A helical minibinder against a Streptosporangiales SCP2 domain-containing protein

The starting design was a 76-residue, four-helix minibinder lying against a largely helical, methionine-rich face of an SCP2 domain-containing protein from Streptosporangiales. All structures here were modeled, so every effect on binding is a prediction rather than a measurement.

Target sequence: MGETLPPDHDNAEQLRGMLHAVGTPDELRQLLEAPGVDDAVITQFVQTVGVDDVLDRVFTLMGTRFIPEKAGKDGGSVQWNIDTPEGVRTYHLLIAGGTAQGRRGAPDKAKVTLGMSLPNLLRLCAGRLNGVTGVMTGKIKISGDMMFGAKMQGWFDYS

Starting binder: NEKKVKEAEEKIGELSEEFIQEIVDSLHEDFPGYTKEELREAMEAYLIYRYVNPEVPPSPLQFRYILREVRRRLGQ

Modelled complex:
């Protein structure tokens, strides 16, 4: 399970291939929980693969785990500000019409804005960090409609 | 303030029991010295506090303060 590859050009292509092979939260969780994996290892991995490539994949996969039946008629745009070693990256998730679509940039109007580190974003997507608990313990910064933020987390499949 | 508290309680009531239990279980991992009853009461009080006081910046000290106050009220 553990990743021991050094960060270089050949390893970046191999790690990028591994990232694109991860298709479920459970698979992501197994990578994150491998022996020796901590924030530093995760950050080094993301920098080796490419911050923007990792985030594009994360927000694409997030959309695939949306459960429309649980959201019903509810929806809106969620802004995500992700702290990375290369600066803050902004994405949004548009929840409407029975879909959730991840996109780069801020939305026109966010119901809620979430801020977190890139390692904690990965833990959230893997189902190892509860978003409400993350706010309560300071791992997630939140502004806007916190009740919407709490509800929307129940609309995704973490298996 | 009373109106906002009632609004917050209504919105908390919209959360499924399954989801509330997930939050409480997650909190118990971070606060194993507290009972799940204490954590649930603190979680609900925290959500009400955030709804009523949107202008106050979030801080992890807010939840910890609320959790200690819940324990004090329960006679611990």
């Amino acid at each position: 399970m553990g990743e021991t590859l050094p960060p270089d050009h050949d390893n970046a292509e191999q790690l990028r291939g591994m990232l694109h092979a991860v298709g479920t939260p459970d698979e992501l969780r197994q990578l994150l929980e491998a022996p020796g994996v901590d924030d530093a290892v995760i950050t080094q991995f993301v920098q080796t693969v490419g911050v923007d490539d990792v985030l594009d994949r994360v927000f694409t996969l997030m959309g695939t785990r949306f459960i429309p039946e649980k959201a019903g008629k509810d929806g809106g745009s969620v802004q995500w500000n992700i702290d990375t070693p290369e600066g803050v990256r902004t994405y949004h998730l548009l929840i409407a019409g029975g879909t959730a679509q991840g996109r780069r940039g801020a939305p026109d109007k966010a119901k809620v804005t979430l801020g977190m580190s890139l390692p904690n974003l990965l833990r959230l997507c893997a189902g190892r960090l509860n978003g409400v608990t993350g706010v309560m313990t300071g791992k997630i910064k939140i502004s806007g409609d916190m009740m919407f933020g709490a509800k929307m987390q129940g609309w995704f499949d973490y298996s | 303030n009373e109106k906002k508290v009632k609004e917050a309680e209504e919105k908390i009531g919209e959360l499924s029991e399954e989801f509330i239990q997930e939050i409480v279980d997650s909190l118990h991992e971070d606060f194993p010295g507290y009972t799940k009853e204490e954590l649930r009461e603190a979680m609900e009080a925290y959500l009400i506090y955030r709804y009523v006081n949107p202008e106050v910046p979030p801080s992890p000290l807010q939840f910890r303060y609320i959790l200690r106050e819940v324990r004090r009220r329960l006679g611990q």

The binder's Leu27, Met43, Tyr46, Leu47 and Phe63 gathered around target Met136, while Lys11, Ile12 and Tyr51 met target Met147. Its second helix ran past the target's Ala150, Gln153, Val132 and Thr133. Below, replaced residues are always the binder's, and residues numbered above 76 are the target's.

The first variant was Leu27→Tyr/Phe63→Met. Both original residues touched Met136, and Leu27 also met Thr133. Predicted affinity decreased sharply, and the binder could not be placed with confidence. The fit around Met136 may be sensitive to shape, though neither replacement can be blamed alone.

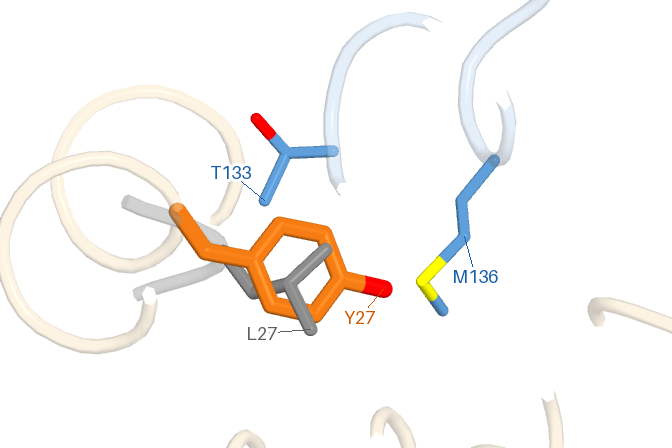
Leu27→Tyr beside Thr133 and Met136, with the old side chain gray, the new one orange and target residues blue. Here and below, any dashes link polar atoms that lie close in one sampled model; the discussion ignores those that don't recur across predictions.

Ala8→Ile enlarged a first-helix residue that only grazed Met147. It was predicted to be tolerated. Ile8 reached the methionine, but Ile12 and Tyr51 lost it, suggesting an exchange of contacts with no net gain.

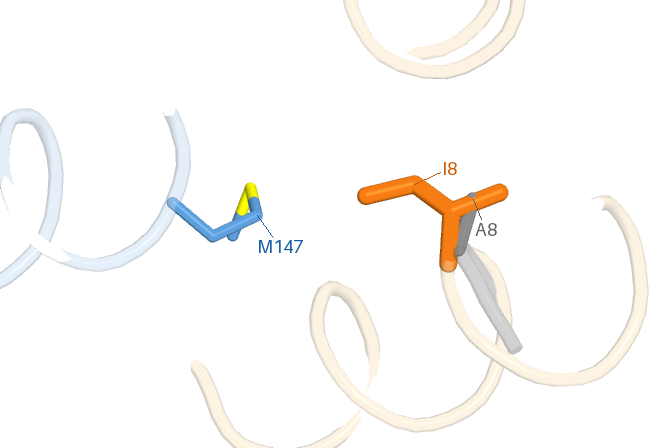
Ala8→Ile near Met147.

Ser26→Asp altered a second-helix residue that rested on Thr133 and hydrogen-bonded to it. The variant performed about equally in silico. Asp26 stayed against Thr133 and bonded to the backbone of Asn130 instead, so one polar interaction apparently substituted for another.

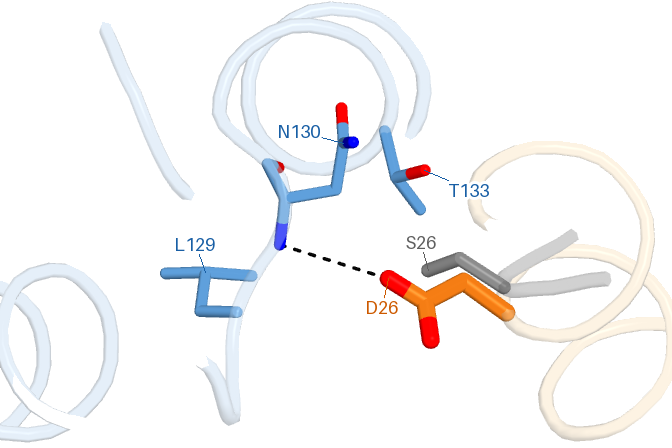
Ser26→Asp with Leu129, Asn130 and Thr133.

Glu9→Arg reversed a charge on the first helix, at a position with no lasting target contact. This was predicted to be advantageous, and the variant became the working design. Arg9 did not engage the target either, although the binder's Asp30 now met Thr137. The contacts offer no clear explanation.

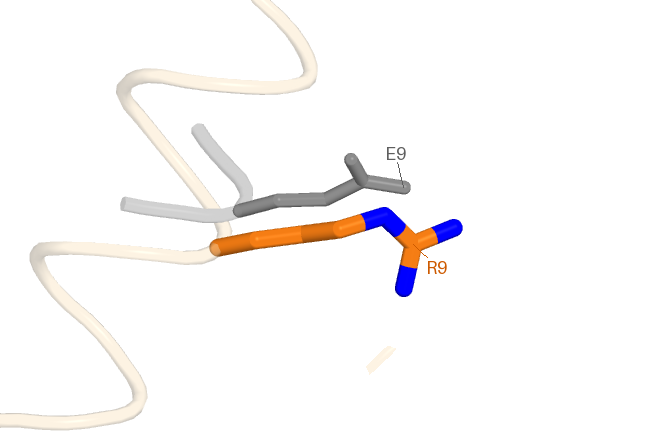
Glu9→Arg, with no target residue close enough to draw.

Glu14→Thr removed a first-helix glutamate that had formed a salt bridge with Lys151 at the start but now only brushed it. By the model, the variant was less likely to bind. Thr14 made no stable contact, Asp30 left Thr137, and Tyr51 left Met147. Losing a negative charge near the lysine may have mattered, as may threonine's poorer fit in helices.

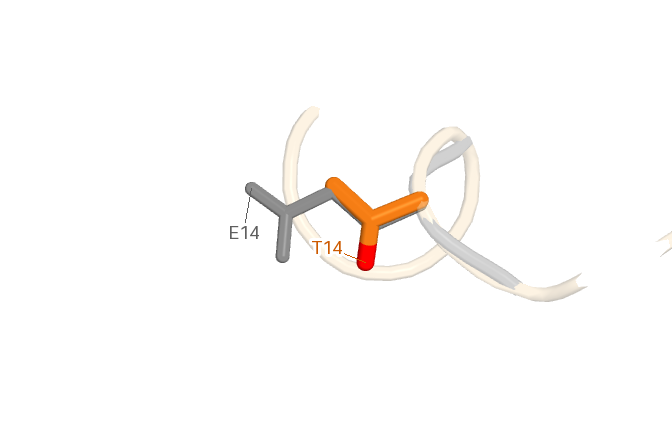
Glu14→Thr, with the old binder laid onto the new pose and no target residue near enough to draw.

Tyr51→Ile changed a third-helix residue lying against Met147. Predicted affinity was essentially unchanged, and the working design kept its tyrosine. Ile51 held the same contact, which suggests that an aromatic ring is not required there.

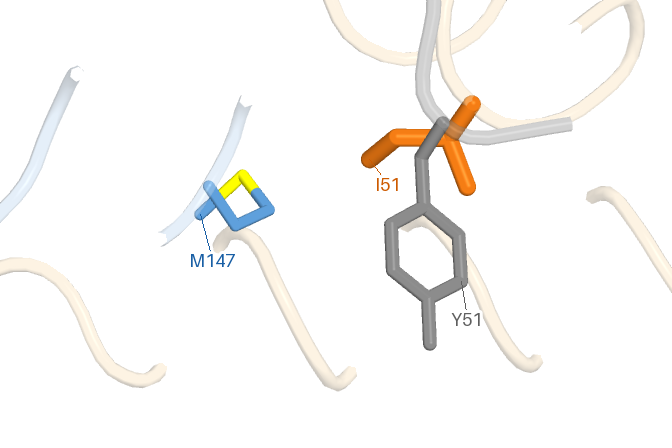
Tyr51→Ile against Met147.

Next came Lys11→Tyr/Leu15→Trp/Ile23→Arg/Tyr51→Asn. Lys11 and Tyr51 had touched Met147, Leu15 had touched Lys151, and Ile23 had covered Val132. The combination was predicted to be severely damaging. Tyr11 spread across Met147, Ala150 and Lys151, and Asn51 stayed by Met147, but Trp15 lost the target and Arg23 left Val132 for Asn130 and Thr133. Placing polar groups against nonpolar surface is one plausible cost.

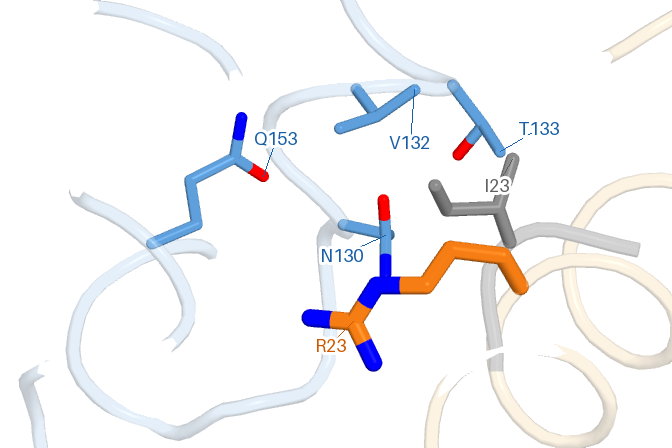
Ile23→Arg with Asn130, Val132, Thr133 and Gln153.

In Glu14→Phe/Phe19→Trp/Phe31→Tyr/Tyr51→Phe, the original residues lay, respectively, just within reach of Lys151; against Val132, Ala150 and Gln153; on Thr137; and on Met147. This variant underperformed in silico. Phe14 had no lasting partner, Trp19 retained only Val132, and Tyr31 and Phe51 made marginal contact. The new rings seem collectively to have loosened the fit.

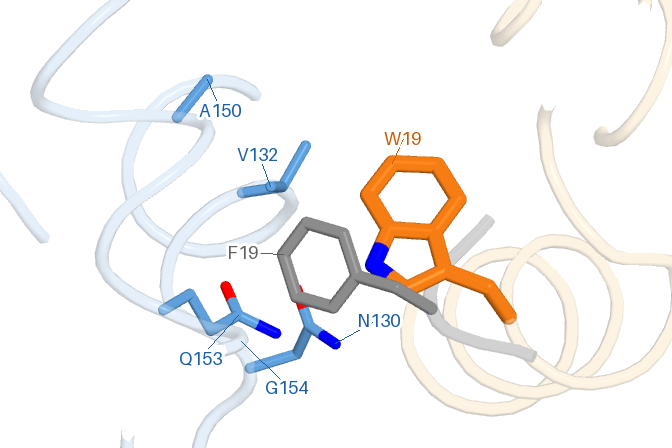
Phe19→Trp among Asn130, Val132, Ala150, Gln153 and Gly154.

Glu22→Leu replaced a second-helix residue that just skimmed Asn130. By the model, binding became far less likely, and no reliable docking arrangement emerged. So faint a contact does not explain the loss; the glutamate may have helped through its charge or by stabilizing the binder.

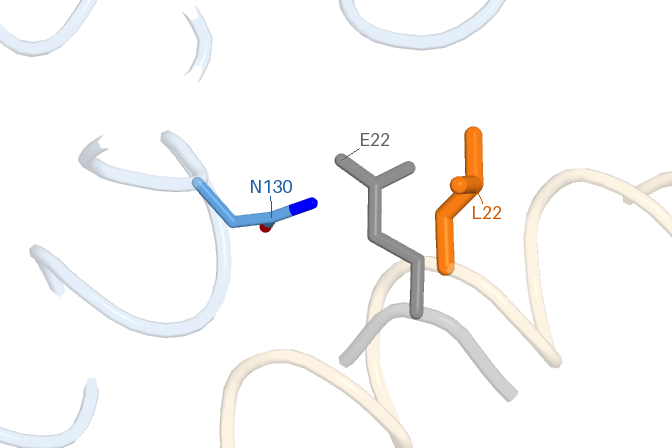
Glu22→Leu near Asn130.

Leu15→Phe/Asp30→Glu changed a loop residue touching Lys151 and a second-helix residue touching Thr137. Predicted affinity increased, making this the working design. Both contacts persisted, Glu30 added a salt bridge to Lys139, and the binder's Phe19 and Ser26 picked up Gly154 and Asn130, respectively. The longer acid may reach the lysine more easily, although the pair was not separated here.

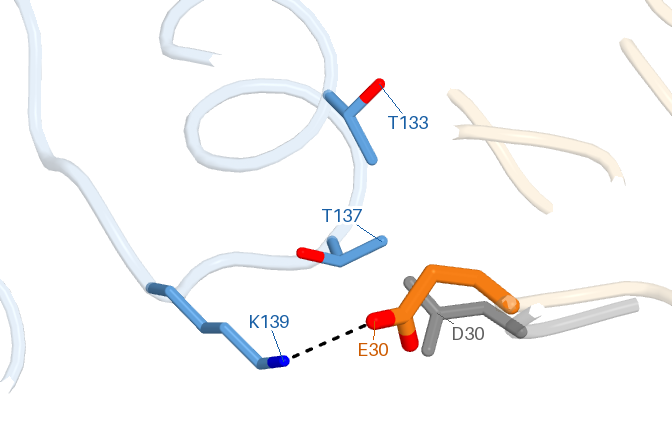
Asp30→Glu with Thr133, Thr137 and Lys139.

Ala8→Asn/Glu30→Asp/Ile48→Leu/Phe63→Met altered Ala8 and Ile48 at the fringe of Met147, the acid paired with Lys139, and a ring against Met136. It underperformed badly in silico. Asn8 and Leu48 had no stable contacts, and Phe19 lost Gln153 and Gly154. Yet Asp30 kept the salt bridge, showing that aspartate could also reach, and Met63 still met Met136. Phe63→Met had now appeared in two large predicted losses, which made it suspect without isolating it.

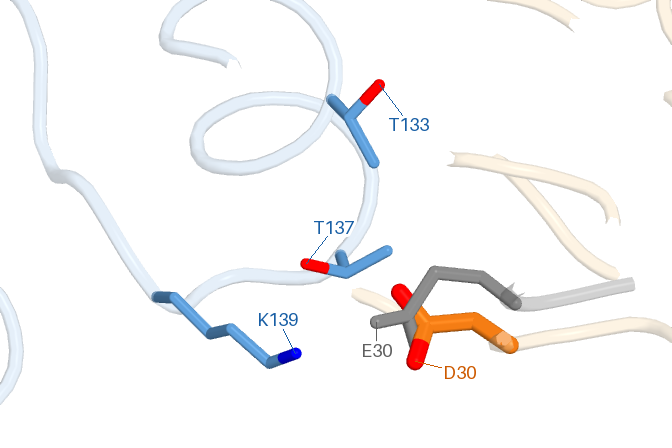
Glu30→Asp with Thr133, Thr137 and Lys139.

Tyr51→Val put a smaller residue in place of the ring against Met147. Predicted affinity decreased. Val51 still touched the methionine, which gained Phe15 as a neighbor but lost Ile12. Since isoleucine had been tolerated in an earlier background, valine may be just too small.

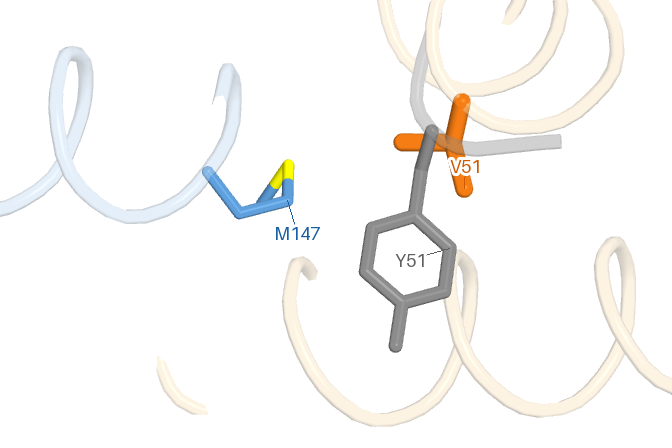
Tyr51→Val against Met147.

Phe15→Leu/Arg50→Phe changed residues touching Lys151 and Met146, respectively. The pair was predicted to be tolerated and was not carried forward. Both contacts survived, and the binder's Pro58 settled against Ile142 and Met146. Unless the two effects canceled, Phe15 had contributed little to the earlier gain.

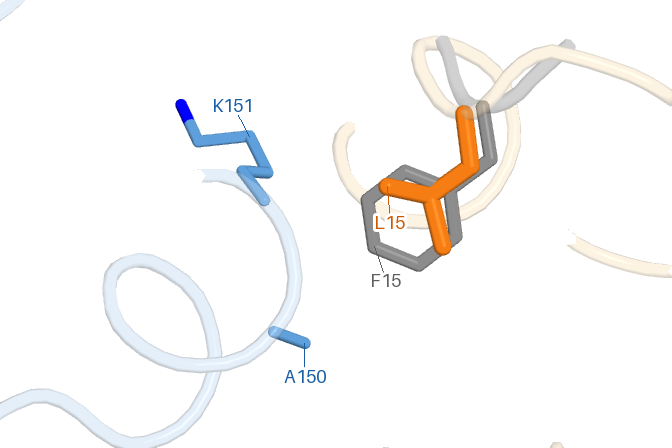
Phe15→Leu beside Ala150 and Lys151.

Ala8→Leu/Pro58→Gly replaced residues lightly touching Met147 and Ile142, respectively. By the model, binding was about as likely as before. Gly58 lost contact, while Arg50 hydrogen-bonded to the backbone of Ile142. Leu8 reached Met147 as Ile12 lost it, again suggesting that these positions compete for the methionine.

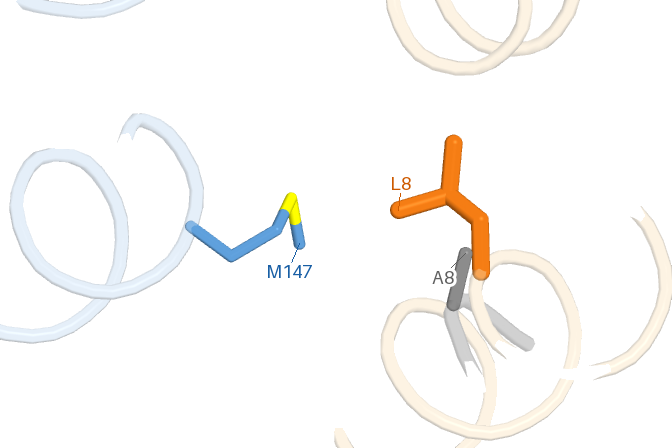
Ala8→Leu near Met147.

Phe19→Tyr added a hydroxyl to the second-helix ring lying against Ala150, Gln153 and Gly154. The variant outperformed the working design in silico and took its place. Tyr19 remained against Gln153 and Gly154 and hydrogen-bonded to Gln153 and the backbone of Ala150, while Phe15 also reached Ala150. The hydroxyl probably satisfied polar groups that phenylalanine could only cover, without tryptophan's bulk.

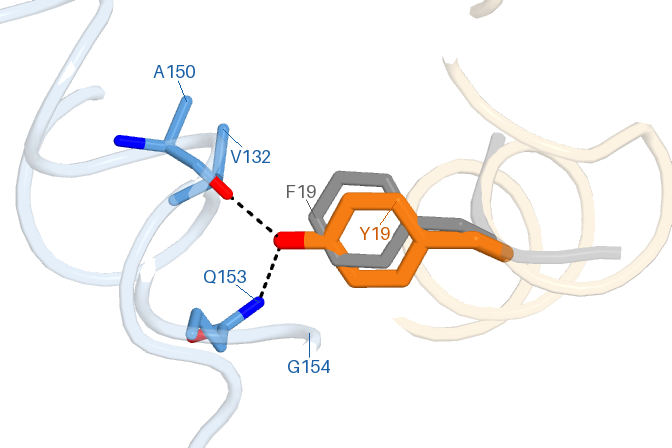
Phe19→Tyr among Val132, Ala150, Gln153 and Gly154.

Arg50→Phe/Pro60→Ala/Gln62→Lys/Tyr65→Glu followed. Arg50 had touched Met146 and Pro60 had touched Thr137 and Gly138, while the other two, on the fourth helix, had no lasting target contact. The set was predicted to be advantageous and became the working design. Phe50 lay against Met146, joined by Tyr46 and Pro58 as Leu47 drew back. Ala60 kept only Thr137, and Lys62 and Glu65 remained unengaged. Better nonpolar cover of Met146 is a possible reason, but Phe50 had brought no gain alongside Leu15, so the credit stays with the set.

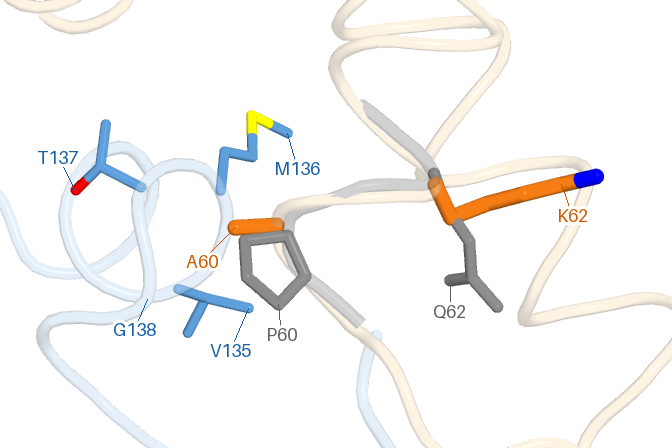
Pro60→Ala/Gln62→Lys with Val135, Met136, Thr137 and Gly138.

Phe15→Asn exchanged the loop ring on Ala150 and Lys151 for a small amide. Predicted affinity hardly moved, so Phe15 stayed. Asn15 only brushed Lys151, but Glu14 regained its salt bridge to that lysine, Lys11 was no longer close to its like charge, and Tyr19 bonded to the backbone of Gly154. These adjustments may have offset the lost ring.

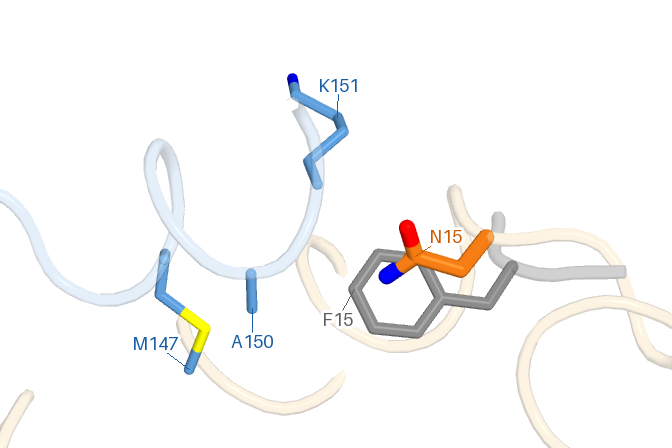
Phe15→Asn near Met147, Ala150 and Lys151.

Ile23→Ala/Leu27→Phe/Tyr46→Arg/Leu47→Phe changed the central contacts. Ile23 had touched Val132; Leu27, Thr133 and Met136; and Tyr46, Val135, Met136 and Met146. Leu47 lay loosely by Met146, Met147 and Ala150. By the model, the variant was much less likely to bind, and its position on the target was uncertain. Shrinking one side chain, enlarging two and introducing a charge probably disrupted the nonpolar fit.

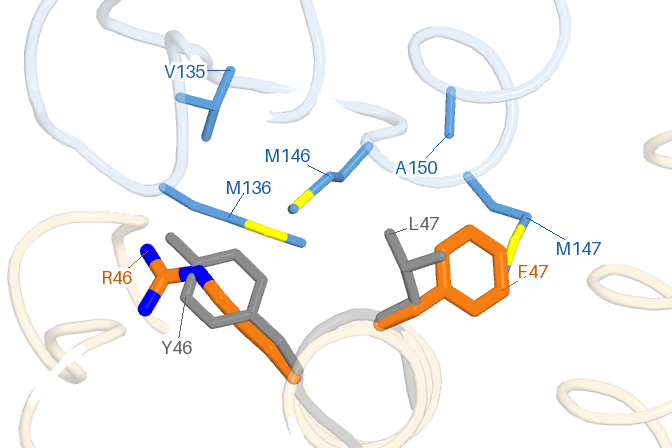
Tyr46→Arg/Leu47→Phe, laid onto the earlier design's pose, with Val135, Met136, Met146, Met147 and Ala150.

The best design overall carried Glu9→Arg/Leu15→Phe/Phe19→Tyr/Asp30→Glu/Arg50→Phe/Pro60→Ala/Gln62→Lys/Tyr65→Glu. It far outperformed the starting design in silico, with a confidently predicted interface.

Final binder: NEKKVKEAREKIGEFSEEYIQEIVDSLHEEFPGYTKEELREAMEAYLIYFYVNPEVPPSALKFREILREVRRRLGQ

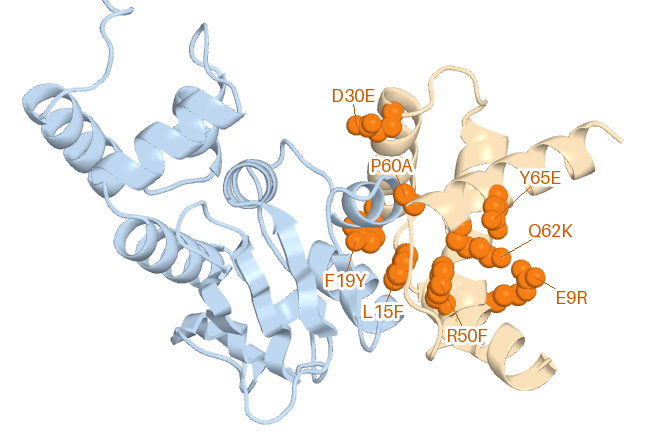
The final complex, with the target pale blue, the binder pale orange and side chains that differ from the start as orange spheres.

The predictions favor a close nonpolar fit around the target's methionines: binder Leu27, Met43, Tyr46 and Phe63 on Met136; Tyr46, Phe50 and Pro58 on Met146; and Ile12 with a sizable residue at 51, tyrosine or isoleucine, on Met147. Ile23 covers Val132. Around this center they favor polar partners, most clearly Tyr19 for Ala150 and Gln153, along with glutamate at 30 for Lys139 and serine or aspartate at 26 by Thr133. Position 15 accepts varied side chains, and extra bulk at 8 adds little.

The predictions argue against threonine at 14, leucine at 22 and valine at 51. With less certainty, because these came only in combinations, they also disfavor aromatic rings at 27, methionine at 63, tryptophan at 15 or 19, and arginine at 23 or 46.